Q: The target is the flagellar operon protein TIGR03826 from Paenibacillus: MSVPQLMVANCPRCGKVFQKNLRNQCSDCSHSLDSILLSSLEFLRRNHRSTNEQLSAATGVTNEQLHVWIKEGKLVLSDYPNLYYSCTICAKPIRQQKLCPECAFRINRDIRELKERDHSFQTLRREKQKASVGGFQILERLSGV

The starting minibinder is: SPRARFARYVAASLDTFREQNPDEGYDDRYVFYRIFRIAYDKYARELKGIDAEDMYRDYLRNQ

Backbone model:
Amino acid sequence: MSVPQLMVANCPRCGKVFQKNLRNQCSDCSHSLDSILLSSLEFLRRNHRSTNEQLSAATGVTNEQLHVWIKEGKLVLSDYPNLYYSCTICAKPIRQQKLCPECAFRINRDIRELKERDHSFQTLRREKQKASVGGFQILERLSGV
Amino acid sequence: SPRARFARYVAASLDTFREQNPDEGYDDRYVFYRIFRIAYDKYARELKGIDAEDMYRDYLRNQ
Repeated sequence: MSVPQLMVANCPRCGKVFQKNLRNQCSDCSHSLDSILLSSLEFLRRNHRSTNEQLSAATGVTNEQLHVWIKEGKLVLSDYPNLYYSCTICAKPIRQQKLCPECAFRINRDIRELKERDHSFQTLRREKQKASVGGFQILERLSGV
Repeated sequence: SPRARFARYVAASLDTFREQNPDEGYDDRYVFYRIFRIAYDKYARELKGIDAEDMYRDYLRNQ
């Protein structure tokens, strides 16, 4: 007798114990979200110029959940000119990409500087292609504070 | 909060790096550490009095 296949978790939305699944949420929360999605899409079909605030007032959807559905392709933002989601870093309203132009520029600049100035970075790349290196050694360098 | 903003910056930078370098064979933990260190140095004034190791552990816990 064995239960190693029984994988349970607490639902991140309501806290109920559920059998783990690809959606990572219980069936009650899944049905509720699916219902809100259908209501949101029906509302938007009739009110294509709605803002996030108007949609939320009508259906109860949060900006966070709306963002998730846009990322999943369940809601196509190009059809709804007054909807938006948020830059991952600064929360500025955006309608495309993952980051606002300012945050994207800043990050790309920092990555260029990392790649240009860090010879250890290039050396580590060659070592990883040939052999493995333990992560704990890297963490010990952080403790120099 | 400054800590939340810092954590989002590190995550976004790592995602951007991986998108730009998909086949480079980098150790994810080392790349993450380097990006974390650069971000920590940039946010040092806002993070005054906060231990870098504690922040790194907090970030990993919240992944």

A: Every change in binding described here is a computer's assessment of a predicted structure, and neither is measured.

Q: What does R3Y+D28P do to the binder?

A: Neither Arg3 in its first helix nor Asp28 in its second keeps any contact with the target. The candidate ranks better than the start and becomes the current lead. The new residues make no lasting contact either, but binder Arg8 now rests against target Thr88 and binder Ala12 against target Leu99, while binder Lys42 stops packing against target Asp110. The benefit may be indirect, and it cannot be assigned to either mutation.

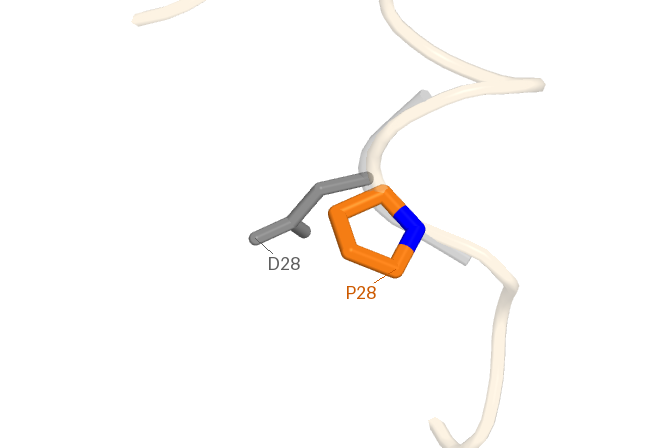
D28P is shown with the old binder laid onto the new pose, the old side chain gray and the new orange; target residues, blue in close-ups, are too distant to appear. Only one of the repeated predictions is pictured each time, with dashes for its possible hydrogen bonds; a bond that most other predictions lack is treated as absent in the text.

Q: How does Y30R fare?

A: Tyr30, in the second helix, hydrogen-bonds to target Asp118 and lies against both it and Phe121. The candidate ranks about level with the current lead, which stays. Arginine forms a salt bridge with Asp118, which may make up for losing the aromatic packing.

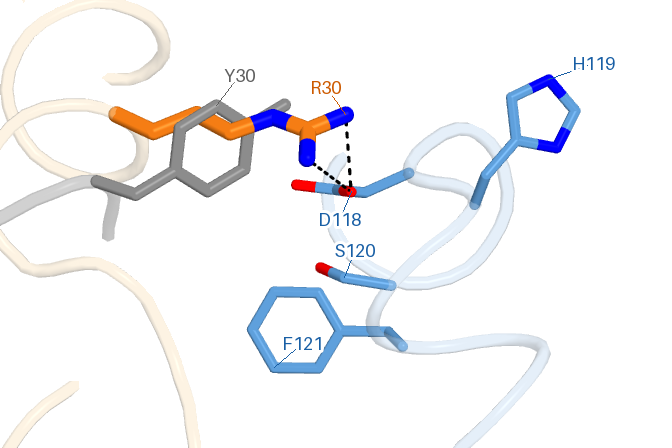
Y30R is shown with target Asp118, His119, Ser120 and Phe121.

Q: What about A12Y+I38A?

A: Ala12, in the first helix, sits against target Ile89 and Leu99; Ile38, in the second, meets target Asp110 and Leu114. This pair ranks far worse and is dropped. No reliable pose emerges, so the new contacts are unknown. Tyrosine may crowd a tight spot, alanine may leave a gap, or both.

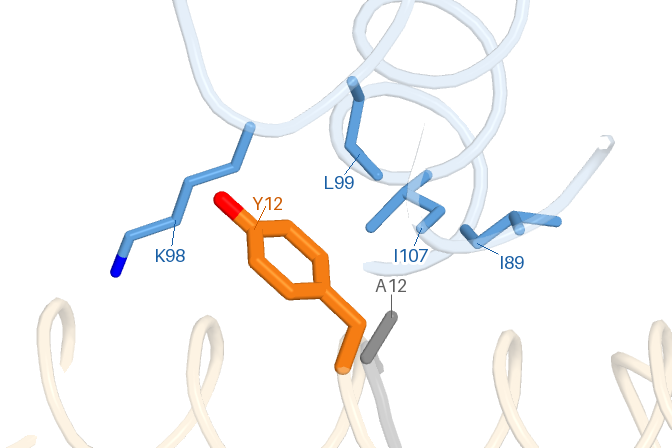
A12Y is shown with target Ile89, Lys98, Leu99 and Ile107.

Q: And Y43F, which removes a hydroxyl?

A: Tyr43, at the end of the second helix, only grazes target Ile89. The ranking hardly moves, and the current lead stands. Phenylalanine has no persistent target contact, and the hydroxyl seems to matter little here.

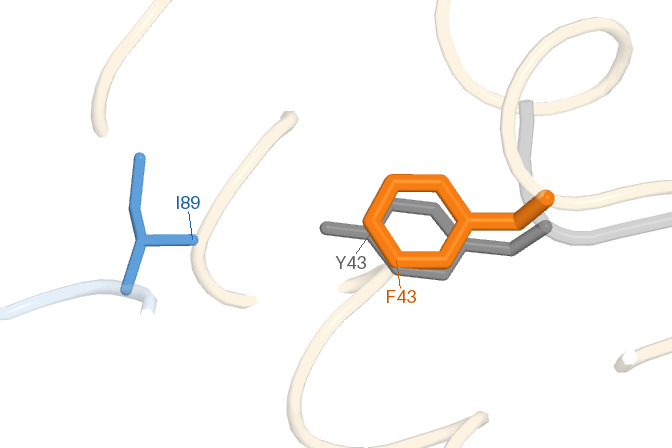
Y43F appears beside target Ile89.

Q: What happens with Y30D+D51S?

A: Tyr30 contacts target Asp118 and Phe121, whereas Asp51, in a binder loop, has no regular partner on the target. The pair is predicted to destabilize the complex and is not kept. The pose shifts, and Asp30 forms a salt bridge with target Arg141 instead. Target Asp118 may repel aspartate while accepting tyrosine or arginine, though D51S could also contribute.

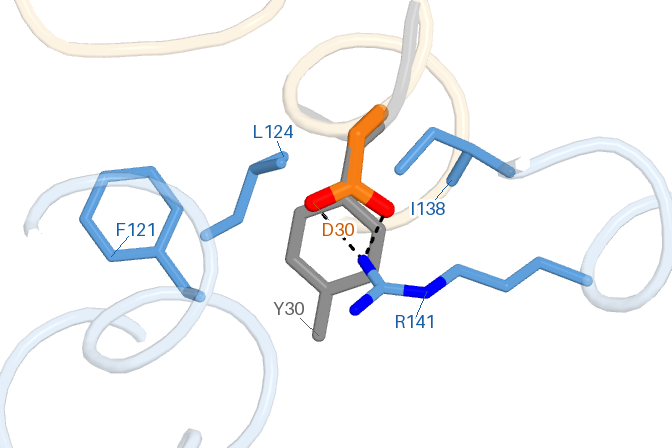
Y30D is shown with target Phe121, Leu124, Ile138 and Arg141, the old binder laid onto the new pose.

Q: How does D15K+G25F compare?

A: Asp15, in the first helix, brushes target Lys98, and the binder's loop residue Gly25 just reaches target Leu124. The candidate ranks worse and is set aside. Lys15 puts a positive charge near that of Lys98, while Phe25 still only skims Leu124. Repulsion is a plausible cause, as is the loss of glycine's backbone freedom in the loop.

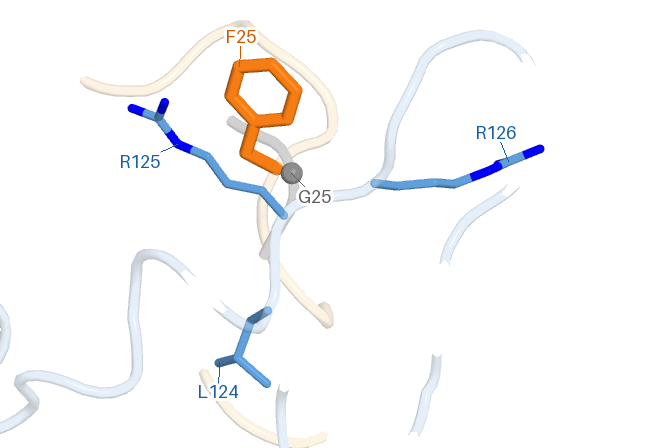
G25F is shown with target Leu124, Arg125 and Arg126, the old binder laid onto the new pose.

Q: What does E19H do?

A: In the current lead, Glu19 of the first helix has only a marginal contact with target Lys98. The ranking is essentially unchanged, so glutamate stays. Histidine holds no contact with the target, suggesting that this charge pairing adds little.

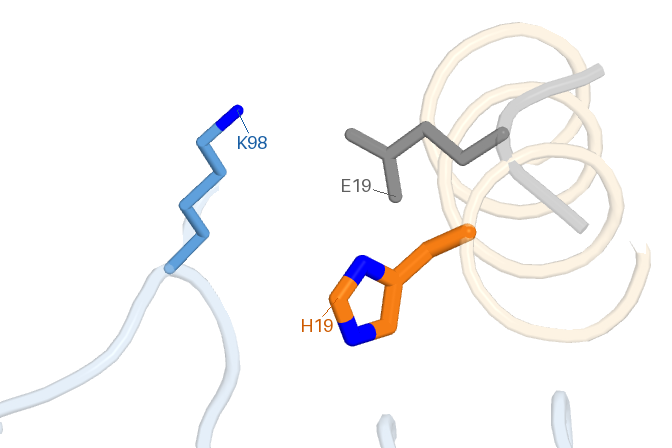
E19H appears beside target Lys98.

Q: What about Y9L+N21I?

A: Tyr9, in the first helix, lies against target Ile89 and Ile107 and hydrogen-bonds to Asp110. Binder Asn21, in the loop, hydrogen-bonds to target Lys115. Replacing both ranks far worse, and neither mutation is kept. The binder cannot be placed with confidence. Neither new side chain can form hydrogen bonds, and leucine lacks tyrosine's broad ring, which may explain the fall without showing which mutation matters more.

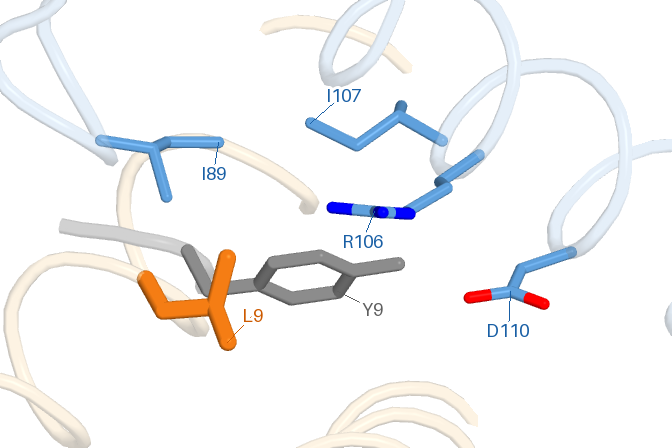
Y9L, laid onto the earlier design's pose, is shown with target Ile89, Arg106, Ile107 and Asp110.

Q: How does I35L fare?

A: Ile35, in the second helix, scarcely reaches target Leu114. The mutation is predicted to stabilize the complex, making this the current lead. Leu35 packs against both target Ile111 and Leu114, probably because branching farther from the backbone suits this hydrophobic patch. Elsewhere, binder Tyr9 gains packing and a backbone hydrogen bond with target Arg106, and binder Ser13 meets target Ile107, although binder Arg8 loses its packing against target Thr88.

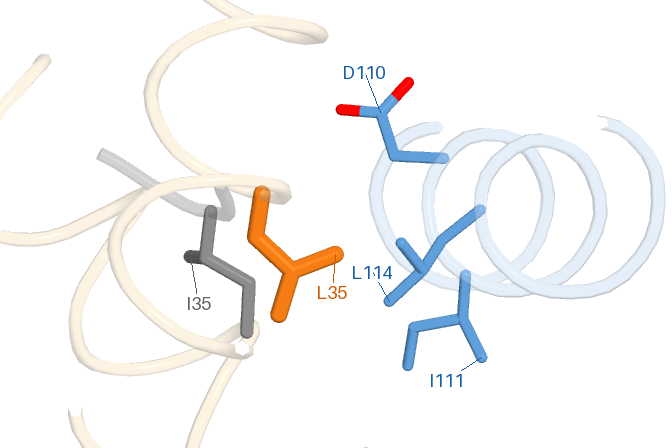
I35L is shown with target Asp110, Ile111 and Leu114.

Q: And A44G?

A: Ala44, in the loop after the second helix, has no consistent contact with the target. The candidate ranks better and takes over as the current lead. Glycine has none either, so the contacts do not explain the gain.

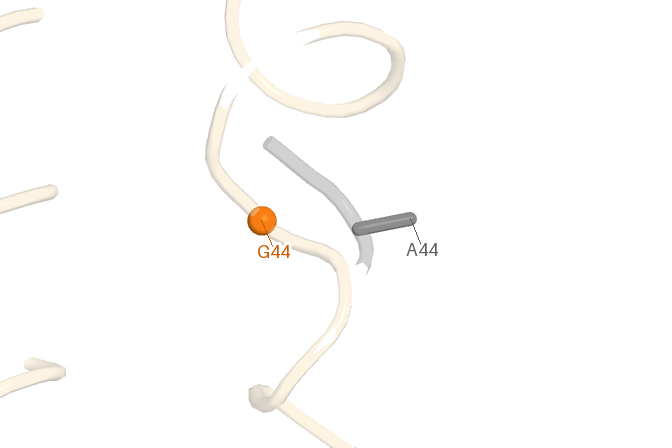
A44G is shown with no target residue near enough to draw.

Q: What happens with N21W?

A: The loop's Asn21 hydrogen-bonds to target Lys115. With tryptophan the candidate ranks about the same, so asparagine remains. The ring leans against Lys115, perhaps replacing the hydrogen bond with packing of similar value.

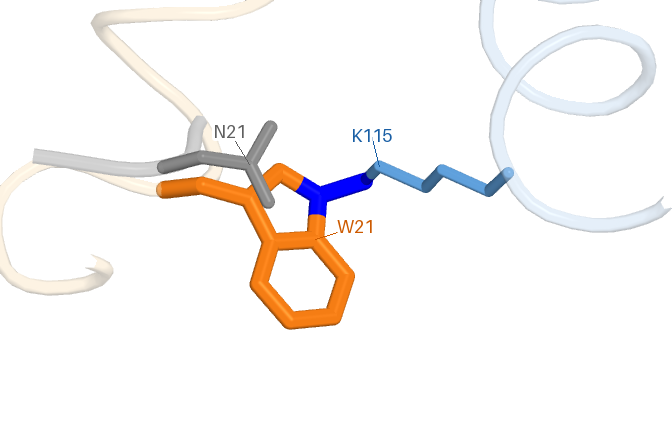
N21W appears beside target Lys115.

Q: What does L35G do?

A: Binder Leu35 rests on target Ile111 and Leu114. Glycine is predicted to destabilize the complex greatly, and leucine stays. There is no trustworthy pose to inspect, but removing the side chain probably leaves a hollow that leucine or isoleucine would occupy. Glycine may also loosen the helix.

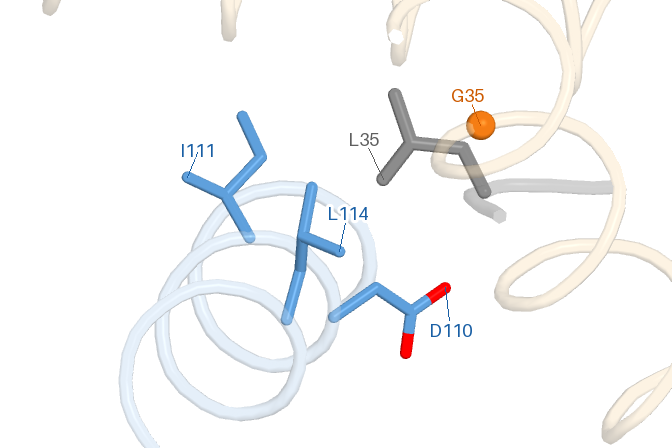
L35G, laid onto the earlier design's pose, is shown with target Asp110, Ile111 and Leu114.

Q: How does T16W compare?

A: Thr16, in the first helix, touches target Ile107 and Ile111. The candidate ranks worse and is discarded. Tryptophan keeps both contacts, adds target Leu99, Ala104 and Asn108, and hydrogen-bonds to Asn108. Those contacts do not account for the decline; fitting in so large a ring may cause strain.

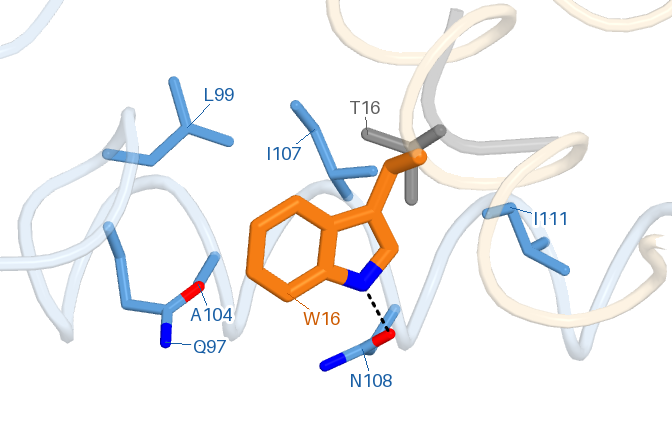
T16W is shown with target Gln97, Leu99, Ala104, Ile107, Asn108 and Ile111.

Q: What about S13W+F17W?

A: Both are in the first helix, Ser13 against target Ile107, and Phe17 among target Ile111, Leu114, Lys115 and Phe121. This candidate ranks far worse, leaving the current lead in place. The pose shifts: Trp13 touches target Ile107 and Asp110, while Trp17 retains only Ile111. Binder Arg8 and Tyr9 lose hydrogen bonds to the target's backbone. The added bulk likely pushes the helix out of position, though either tryptophan could be responsible.

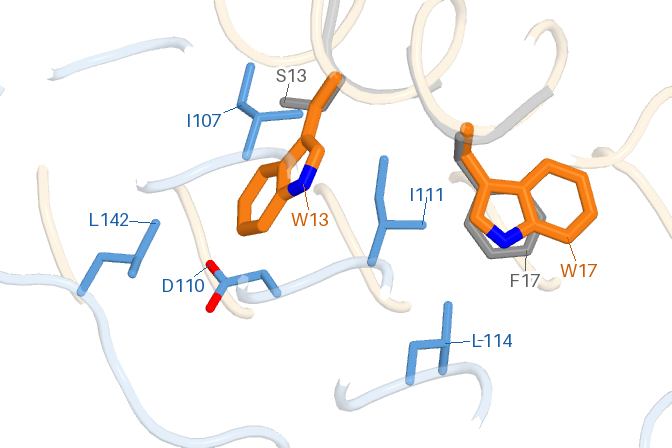
S13W+F17W is shown with target Ile107, Asp110, Ile111, Leu114 and Leu142, the old binder laid onto the new pose.

Q: And R34K?

A: Arg34, in the second helix, lies along target Leu114 and forms a salt bridge with Asp118. The result is a near tie, and arginine is retained. Lysine makes both interactions, so a long, positive side chain appears sufficient.

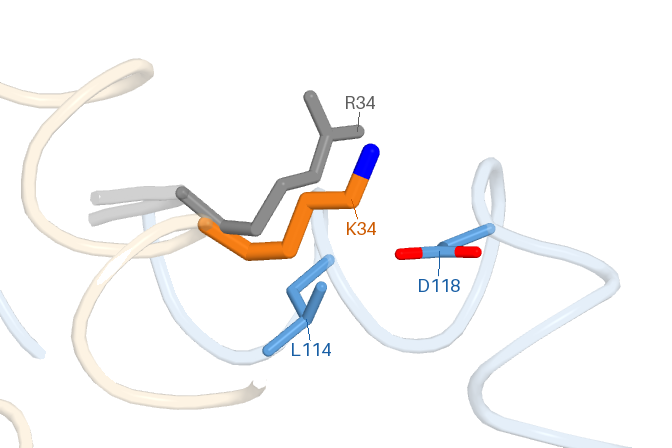
R34K is shown with target Leu114 and Asp118.

Q: What happens with T16F?

A: This again replaces binder Thr16, which contacts target Ile107 and Ile111. Predicted stability changes little, and threonine stays. Phenylalanine keeps Ile107 and trades Ile111 for target Leu99 and Ala104. Being smaller than tryptophan, it may fit more easily without offering an advantage over threonine.

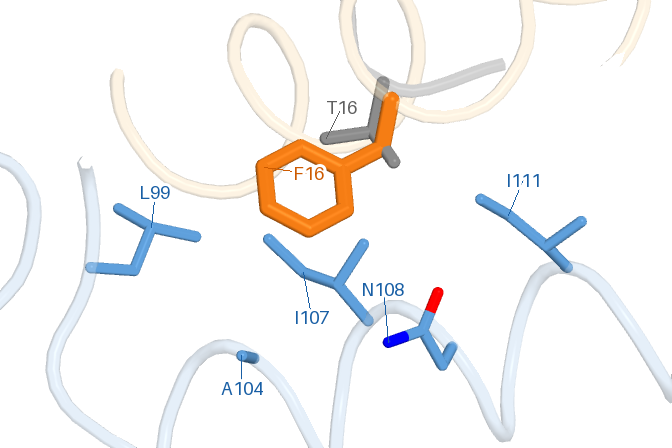
T16F is shown with target Leu99, Ala104, Ile107, Asn108 and Ile111.

Q: How does S13A+Y26L fare?

A: Binder Ser13 meets target Ile107, and Tyr26, in the binder's loop, meets target Phe121. The candidate ranks alongside the current lead and does not replace it. Both new residues preserve those contacts, suggesting that neither hydroxyl is essential. Elsewhere, binder Arg5 approaches the like charge of target Arg106, and binder Tyr43 hydrogen-bonds to target Asp110.

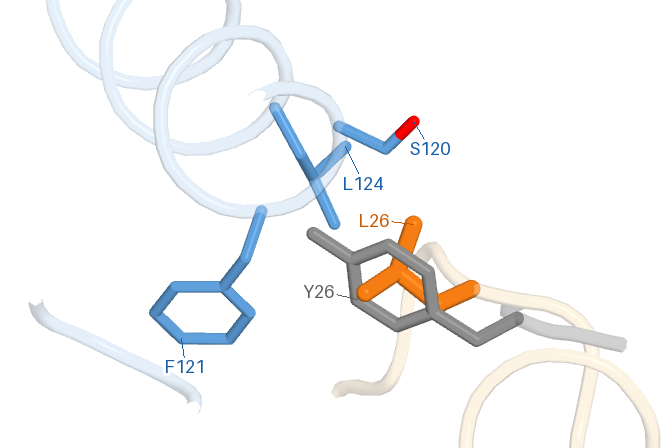
Y26L is shown with target Ser120, Phe121 and Leu124.

Q: Which design ranks highest overall?

A: The one carrying R3Y+D28P+I35L+A44G, which ranks far better than the start and has a confidently predicted interface.

Its sequence is: SPYARFARYVAASLDTFREQNPDEGYDPRYVFYRLFRIAYDKYGRELKGIDAEDMYRDYLRNQ

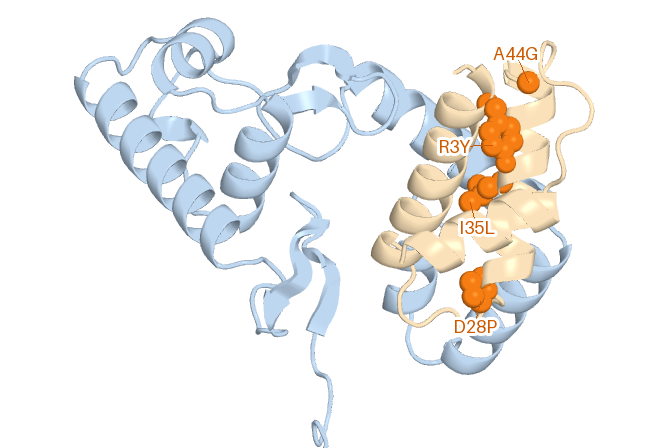
The whole final complex is shown with the target pale blue, the binder pale orange and side chains that differ from the start as orange spheres.

Q: What does this target want from a binder?

A: The predictions favor closely fitted packing along the target helix bearing Ile107, Ile111 and Leu114, supplied by binder Tyr9, Thr16, Phe17, Leu35 and Ile38. The clearest evidence is at position 35, where leucine outranks isoleucine and far outranks glycine. Small residues at binder positions 12 and 13 also seem preferred, although that evidence, like that for Tyr9, Phe17 and Ile38, comes from paired mutations.

Around this core, the modelled binder hydrogen-bonds through Arg8 to the backbone of target Thr88 and Ile89, and through Tyr9 to target Asp110. Binder Lys42 pairs with target Asp110 and Glu113. Target Asp118 accepts tyrosine or arginine at binder position 30, and arginine or lysine at 34. Binder positions 19, 21, 26 and 43 allow some variation.

The predictions argue against stripping side chains from the core or crowding it with tryptophan, even when that adds contacts. More tentatively, they disfavor a negative charge facing target Asp118 or a positive one beside target Lys98.